Substitutions in a minibinder against the Tdi1 domain

The target was a T6SS immunity protein Tdi1 domain-containing protein from Flavobacteriaceae.

Target sequence: MNIESFKNKYKNQKKLIDQKSAELTTPIKEINELFEQFGGFSFEKGIFRIHNFETSKKWTEIICETFPKYTNRIIVFGFDWIGRQYAKDINENFTYLFDIATGEDFILEQHISEFFNVDLIEYADETLDITGFKSWNSKNIELKFNEVVAYKVPLWLGGKDDPSNYEIFDAEVNWEINRQLMNK

Starting binder, 66 residues: TLAEYLEENIDHEGLEIIKNERLKDEDGNTVYIVTFRQPVPDGASQIYVFRLTRTSVELLDSYLER

Here is the predicted structure of the unmutated complex.
């Protein structure tokens, strides 16, 4: 998969985690190539992170527990600084976005290559809220691989979508708290 | 779930997460320790400490903080 435009735009690139086993693969060739090249990388101090094979497996399970209709349909490949998870459909040319703060799932783009070469380039601010990240991160904190910015008072409990309500969380902790707060 | 616990037991408007941890128990299961703070009218705060797993919700402690 060719993502040269992404590499040229997102130049601050750091491998933050290693996987303990190298034998894992996915049923999606493009994702295998992505993980081989960028598995465990963080871009622009945490604006976007690419899973490795191990974290992808874990997060695919987490997403499918949260949204059961995607069971056996998706592979989670990345996540952004506000904790939204991104996946590719195994069979179709769809990219999905999952937002636990609102409980919403969206179709973002037709193909994963278009996600990286169009959405994250031409629509970067609409997709990732880069302006919001820079405004919040005036001290240039580098997010750890497992860290996201989320709401101190969850939206489910009356919190506001406002920078005064932002805090750094472990991504899995934030996901589980909000998953348990969803209306059900 | 946490939502069910809160609905039945606590006036949960504006609960702020002030501490959170992800741990493993003796059997290797993931456990989440979450502390909420809720302002009360007299300028104090009510603190709730929860132990969460994927299948359980337990209130570990509740106290008023000045």
């Amino acid at each position: 998969m060719n993502i040269e435009s992404f590499k040229n735009k997102y130049k601050n690139q750091k491998k933050l985690i290693d996987q303990k086993s190298a034998e894992l693969t996915t049923p999606i060739k493009e994702i295998n190539e992505l993980f081989e090249q960028f598995g465990g990388f963080s871009f622009e101090k945490g604006i976007f992170r690419i899973h490795n094979f191990e974290t992808s497996k874990k997060w695919t399970e987490i997403i499918c527990e949260t949204f059961p209709k995607y069971t056996n349909r998706i592979i989670v490949f990345g996540f952004d600084w506000i904790g939204r998870q991104y996946a590719k459909d195994i069979n179709e040319n769809f990219t999905y976005l999952f937002d636990i703060a609102t409980g919403e799932d969206f179709i973002l783009e037709q193909h994963i290559s278009e996600f990286f070469n169009v959405d994250l380039i031409e629509y970067a601010d609409e997709t990732l809220d880069i302006t919001g990240f820079k405004s919040w991160n005036s001290k240039n904190i580098e997010l750890k691989f497992n860290e996201v910015v989320a709401y101190k008072v969850p939206l489910w409990l009356g919190g506001k979508d406002d920078p005064s309500n932002y805090e750094i969380f472990d991504a899995e902790v934030n996901w589980e708290i909000n998953r348990q707060l969803m209306n059900k | 779930t946490l939502a069910e616990y809160l609905e039945e037991n606590i006036d949960h408007e504006g609960l702020e997460i002030i501490k959170n941890e992800r741990l493993k128990d003796e059997d290797g299961n993931t456990v989440y320790i979450v502390t909420f703070r809720q302002p009360v009218p007299d300028g104090a705060s009510q603190i709730y400490v929860f132990r969460l797993t994927r299948t359980s919700v337990e209130l570990l402690d509740s106290y008023l903080e000045r």

All structures and outcomes here were computed, with designs judged at the modelled interface, and nothing was measured.

1. E16->D shortened an acidic side chain in the binder's first strand that lay against the target's K152 and V153. It seemed to diminish predicted affinity, so the starting design remained the current lead. D16 reached only K152, and the binder's R22 also lost V153's distant neighbor in sequence, V173. Since the charge was unchanged, the shorter reach was the likely problem.

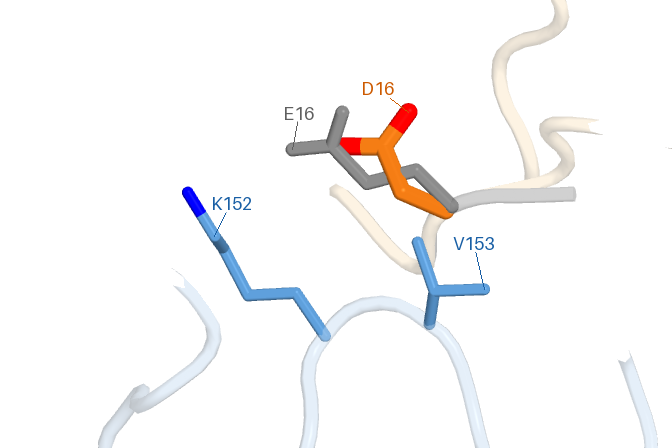
E16->D beside target K152 and V153, with the old side chain gray, the new one orange and target residues blue. Only one of the repeated predictions is pictured each time, with dashes for its possible hydrogen bonds; only those that persist from model to model count as bonds in the text.

2. G14->V/E16->L changed a loop glycine that made a backbone hydrogen bond with target L157, along with the glutamate resting on target K152 and V153. Compared with the current lead, the pair produced equivalent predicted binding and was not kept. L16 held both of its partners, but V14 and the binder's H12 lost L157. Binder N20 and R22 made new contacts with target D170, so gains may have offset losses.

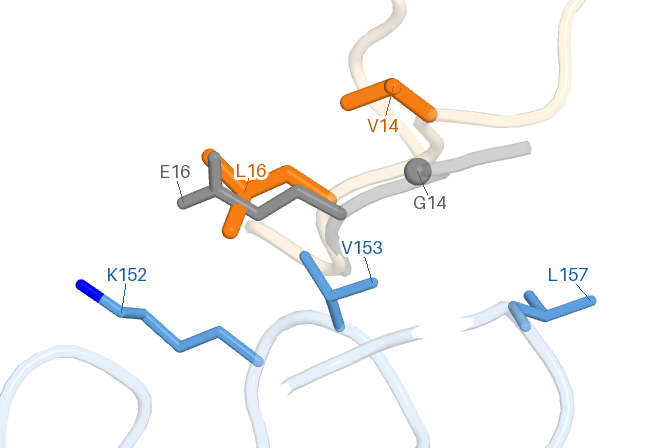
G14->V/E16->L with target K152, V153 and L157.

3. A3->G/Y32->F involved a first-helix alanine that touched target L181 and shared a backbone hydrogen bond with Q180, and a second-strand tyrosine that lay on target E172, V173 and E176 and hydrogen bonded to E172. The variant's affinity was estimated to be higher, and it became the current lead. G3 kept the backbone bond but left L181, while binder T1 settled against Q180. F32 retained the ring's packing, which suggested that the hydroxyl was dispensable, though neither substitution could be credited alone.

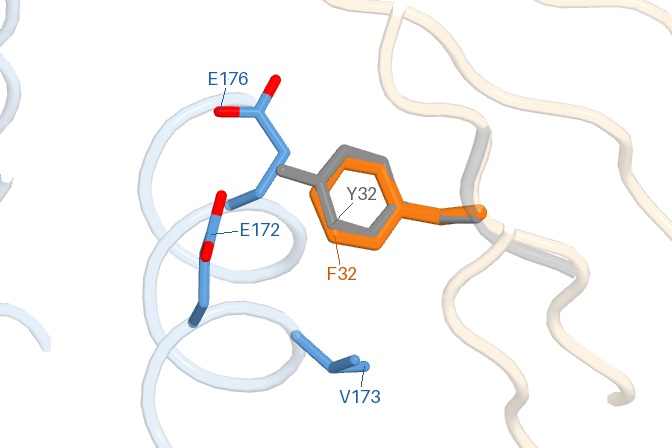
Y32->F with target E172, V173 and E176.

4. V34->L/V57->L enlarged two binder strand residues, the first in contact with target I177 and the second only grazing Q180. Grafting them onto the current lead loosened its predicted grip, and both were dropped. L34 still met I177, but L57 had no consistent partner and binder T1 lost Q180. Valine generally suits strands better than leucine, which may have mattered at either position.

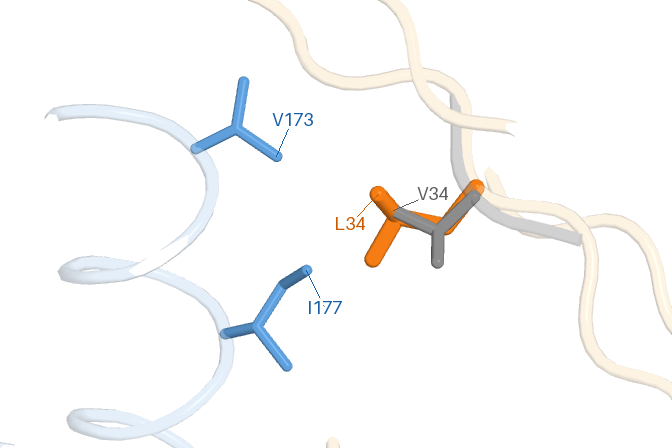
V34->L with target V173 and I177.

5. I17->L altered a first-strand residue that nestled against target P154, F169 and I177 and made a backbone hydrogen bond with K152. Due to this substitution, the modelled interaction was undermined, and I17 stayed. Leucine kept everything but P154, and binder R22 slipped off V173. The two side chains are isomers, so this hydrophobic patch apparently cared about shape.

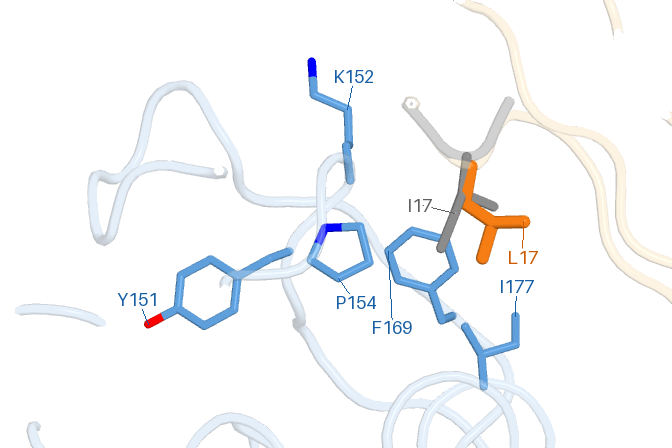
I17->L with target Y151, K152, P154, F169 and I177.

6. L6->V/N20->I replaced a helix leucine lying on target L157 and a first-strand asparagine touching target F169 and V173. The pair probably impaired predicted binding and was set aside. I20 added I177, and the binder's N-terminal end found the target's N183 and K184. However, V6 hardly reached L157, binder F32 lost E172, and R22 lost V173. Thinner coverage of L157 was a plausible cause, but it was not isolated.

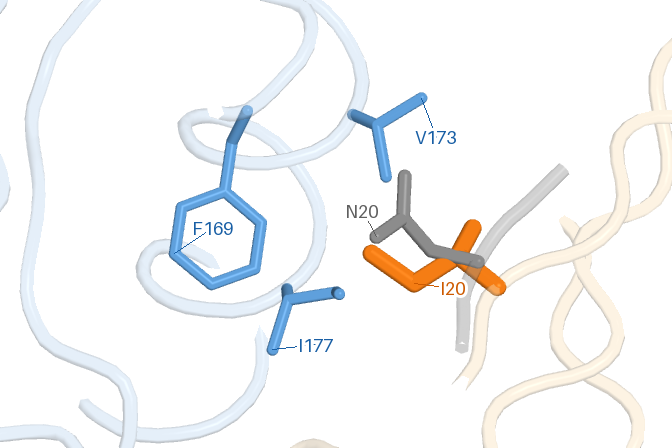
N20->I with target F169, V173 and I177.

7. T1->V/I17->A changed the binder's first residue, which leaned on target Q180, and the isoleucine on target P154, F169 and I177. The pair seemed to reduce predicted affinity, leaving the current lead in place. V1 only brushed Q180. A17 kept its backbone bond and F169 but gave up P154 and I177, and a new salt bridge from binder E16 to target K152 evidently did not compensate. An underfilled patch would fit the result for I17->L.

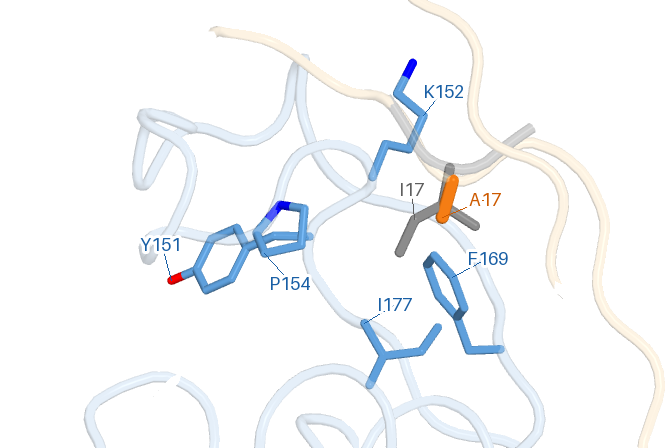
I17->A with target Y151, K152, P154, F169 and I177.

8. R22->K/T53->H involved a first-strand arginine and a loop threonine. The arginine formed salt bridges with target D170 and E172, packed against E172 and V173, and sat near the like charge of K58, while the threonine had a backbone hydrogen bond to target Q180. Together the substitutions produced tighter predicted binding, and the variant became the current lead. K22 kept the charge interactions without the packing, and H53 kept the backbone bond. These contacts did not explain the gain.

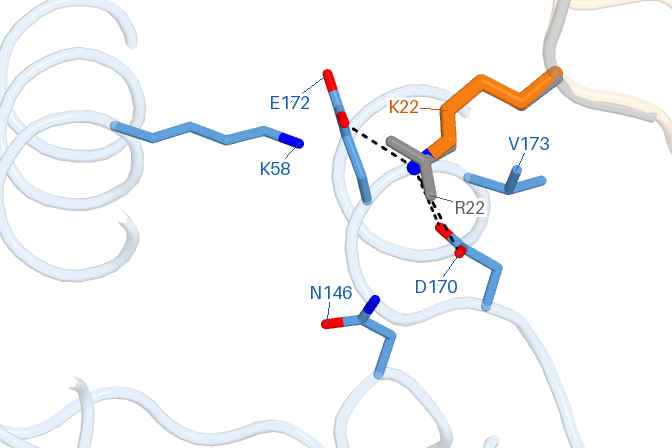
R22->K with target K58, N146, D170, E172 and V173.

9. E16->M/T30->S exchanged the glutamate on target K152 and V153 and a second-strand threonine that skimmed target E172. The variant's affinity was estimated to be close to that of the current lead, and it was not carried forward. M16 kept both contacts, and S30 hydrogen bonded to E172. With glutamate, leucine and methionine all reaching V153 where aspartate had not, position 16 appeared to depend on reach more than charge.

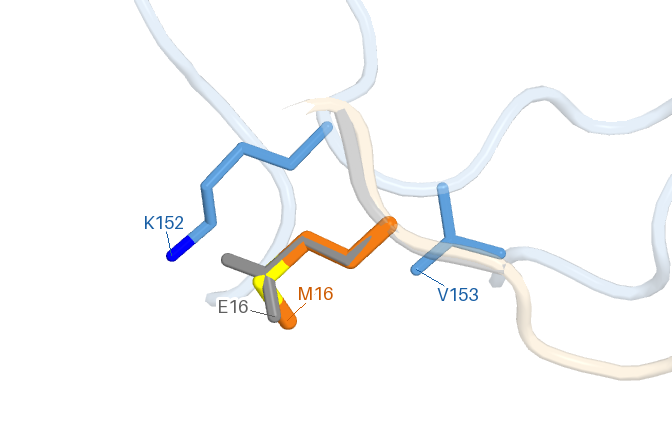
E16->M with target K152 and V153.

10. F32->H put a smaller, more polar ring where the binder's phenylalanine covered target E172, V173 and E176. Grafting it onto the current lead weakened the predicted hold on the target, so F32 remained. H32 lost E172, and nearby binder K22 lost its salt bridge with D170. A six-membered ring probably covered this stretch of target helix better and may have helped position the lysine.

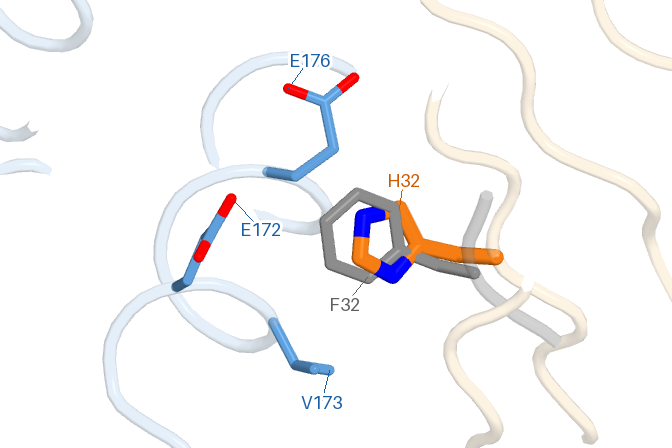
F32->H with target E172, V173 and E176.

11. N20->Y placed a large aromatic residue on the binder's first strand, where the asparagine in the current lead touched only target V173. Due to this substitution, the modelled interaction was reinforced, and the variant took over as the current lead. Y20 spread across F169, D170 and V173 and hydrogen bonded to the backbone of D170. Tyrosine likely suited the site by offering both a broad nonpolar face and a polar tip.

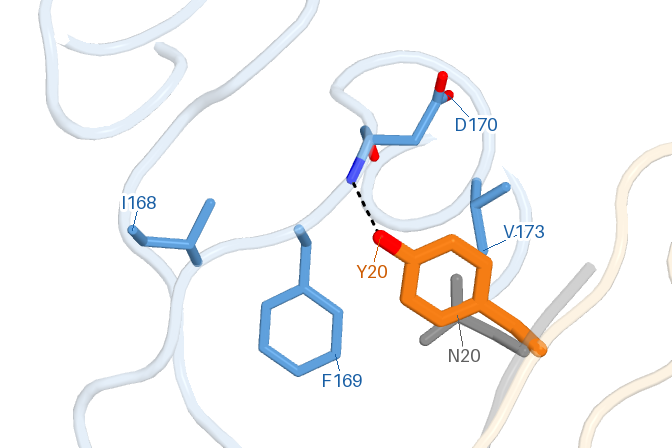
N20->Y with target I168, F169, D170 and V173.

12. Y20->E swapped that tyrosine, with its contacts to target F169, D170 and V173, for an acid. This probably impaired binding in the model, and Y20 was retained. E20 still touched F169 and V173 but lost both the packing and the hydrogen bond at D170. A negative charge so near the target's aspartate may have added to the cost.

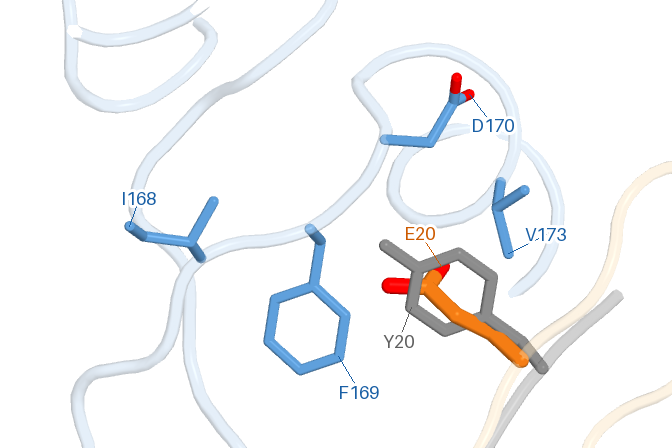
Y20->E with target I168, F169, D170 and V173.

13. H12->P/H53->T changed two binder loop histidines, one resting on target L157 and the other bonded through the backbone to Q180. The pair seemed to leave predicted affinity intact and was not adopted. Both contacts survived, and binder K22 picked up V173. A main-chain bond needs no particular side chain, which could explain the tolerance at position 53.

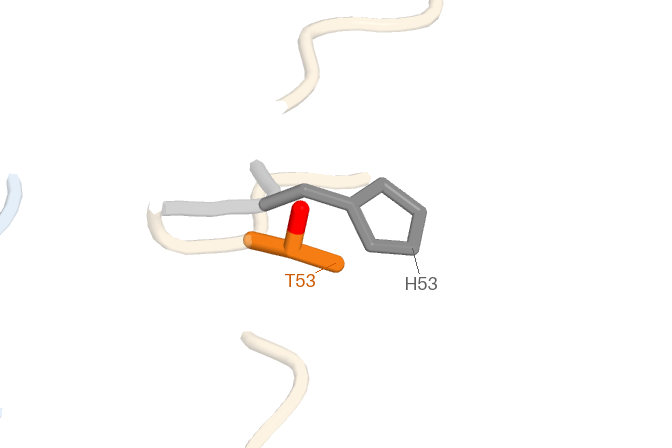
H53->T, with no target residue close enough to be drawn.

14. K22->R restored arginine where the binder's lysine paired with target D170 and E172, near K58. Compared with the current lead, it produced about the same predicted binding, so K22 stayed. R22 made the same salt bridges, suggesting that either long basic residue would serve. Neither this reversal nor the preceding one had a clear cost, so the source of the gain in variant 8 remained unresolved.

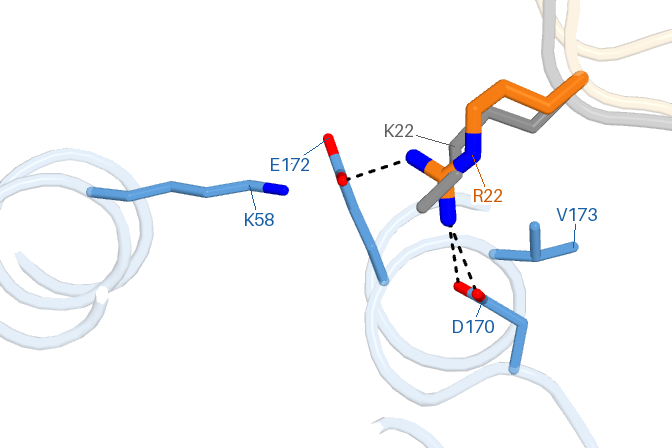
K22->R with target K58, D170, E172 and V173.

15. K22->L/F32->M removed both the lysine that bridged target D170 and E172 and the ring on target E172, V173 and E176. The variant's affinity was estimated to be lower than that of the current lead, and it was discarded. L22 touched only V173, M32 traded E172 for I177, and binder T1 lost Q180. Leaving the acidic pair without its positive partner was a likely penalty, although losing the ring could also have contributed.

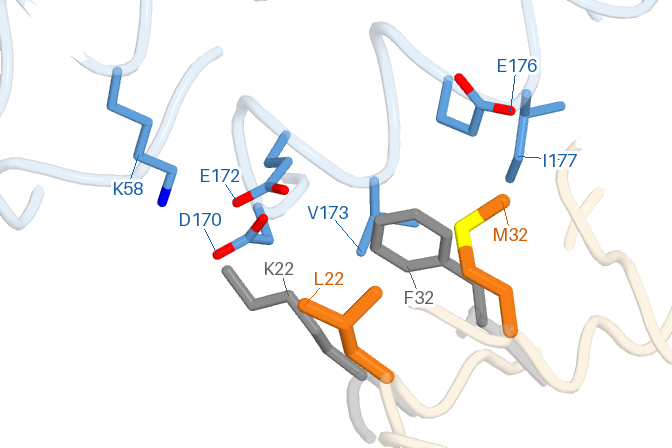
K22->L/F32->M with target K58, D170, E172, V173, E176 and I177.

16. L6->M/K19->D changed the helix leucine on target L157 and a first-strand lysine with no persistent target contact. Grafting them onto the current lead left its predicted grip unchanged, and neither was kept. M6 still covered L157, presumably because it had the length that valine lacked. D19 also stayed clear of the target, which probably made the charge reversal harmless.

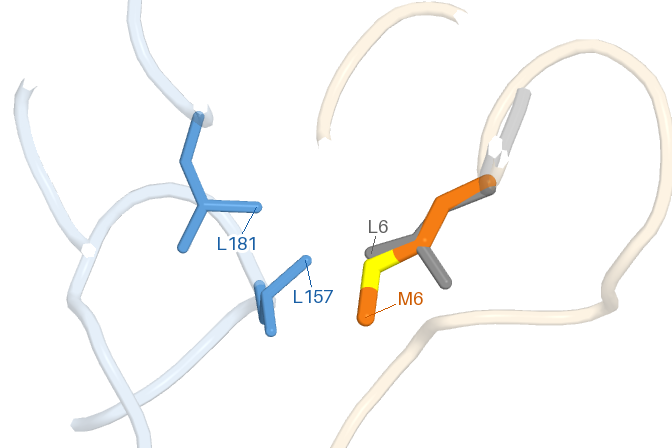
L6->M with target L157 and L181.

The best design overall was variant 11, carrying A3->G/N20->Y/R22->K/Y32->F/T53->H. It was predicted to bind far better than the starting design, with a confidently modelled interface.

Final sequence: TLGEYLEENIDHEGLEIIKYEKLKDEDGNTVFIVTFRQPVPDGASQIYVFRLHRTSVELLDSYLER

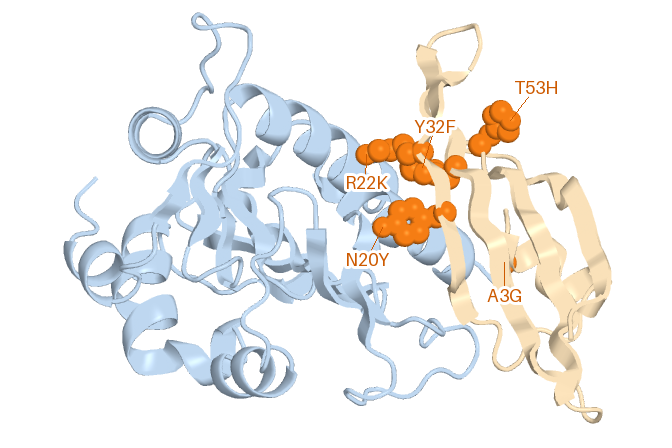
The final complex, with the target pale blue, the binder pale orange and side chains that differ from the start as orange spheres.

The predictions favored a binder that covered the target's hydrophobic residues with well-fitted side chains. The clearest preferences were isoleucine at binder position 17 against target P154, F169 and I177, tyrosine at 20 across F169, D170 and V173, and phenylalanine at 32 over E172, V173 and E176. Lysine or arginine at 22 complemented target D170 and E172, and binder R54 paired with E65. Position 16 appeared to need enough length to reach V153, and position 6 a leucine or methionine for L157. Backbone hydrogen bonds from binder positions 2, 3 and 53 to Q180, from 14 to L157 and from 17 to K152 completed the interface.

The predictions argued against aspartate at 16, leucine at 17, glutamate at 20 and histidine at 32. With less certainty, because these came in pairs, they also disfavored shrinking positions 6 or 17, enlarging the valines at 34 and 57, and removing the positive charge at 22.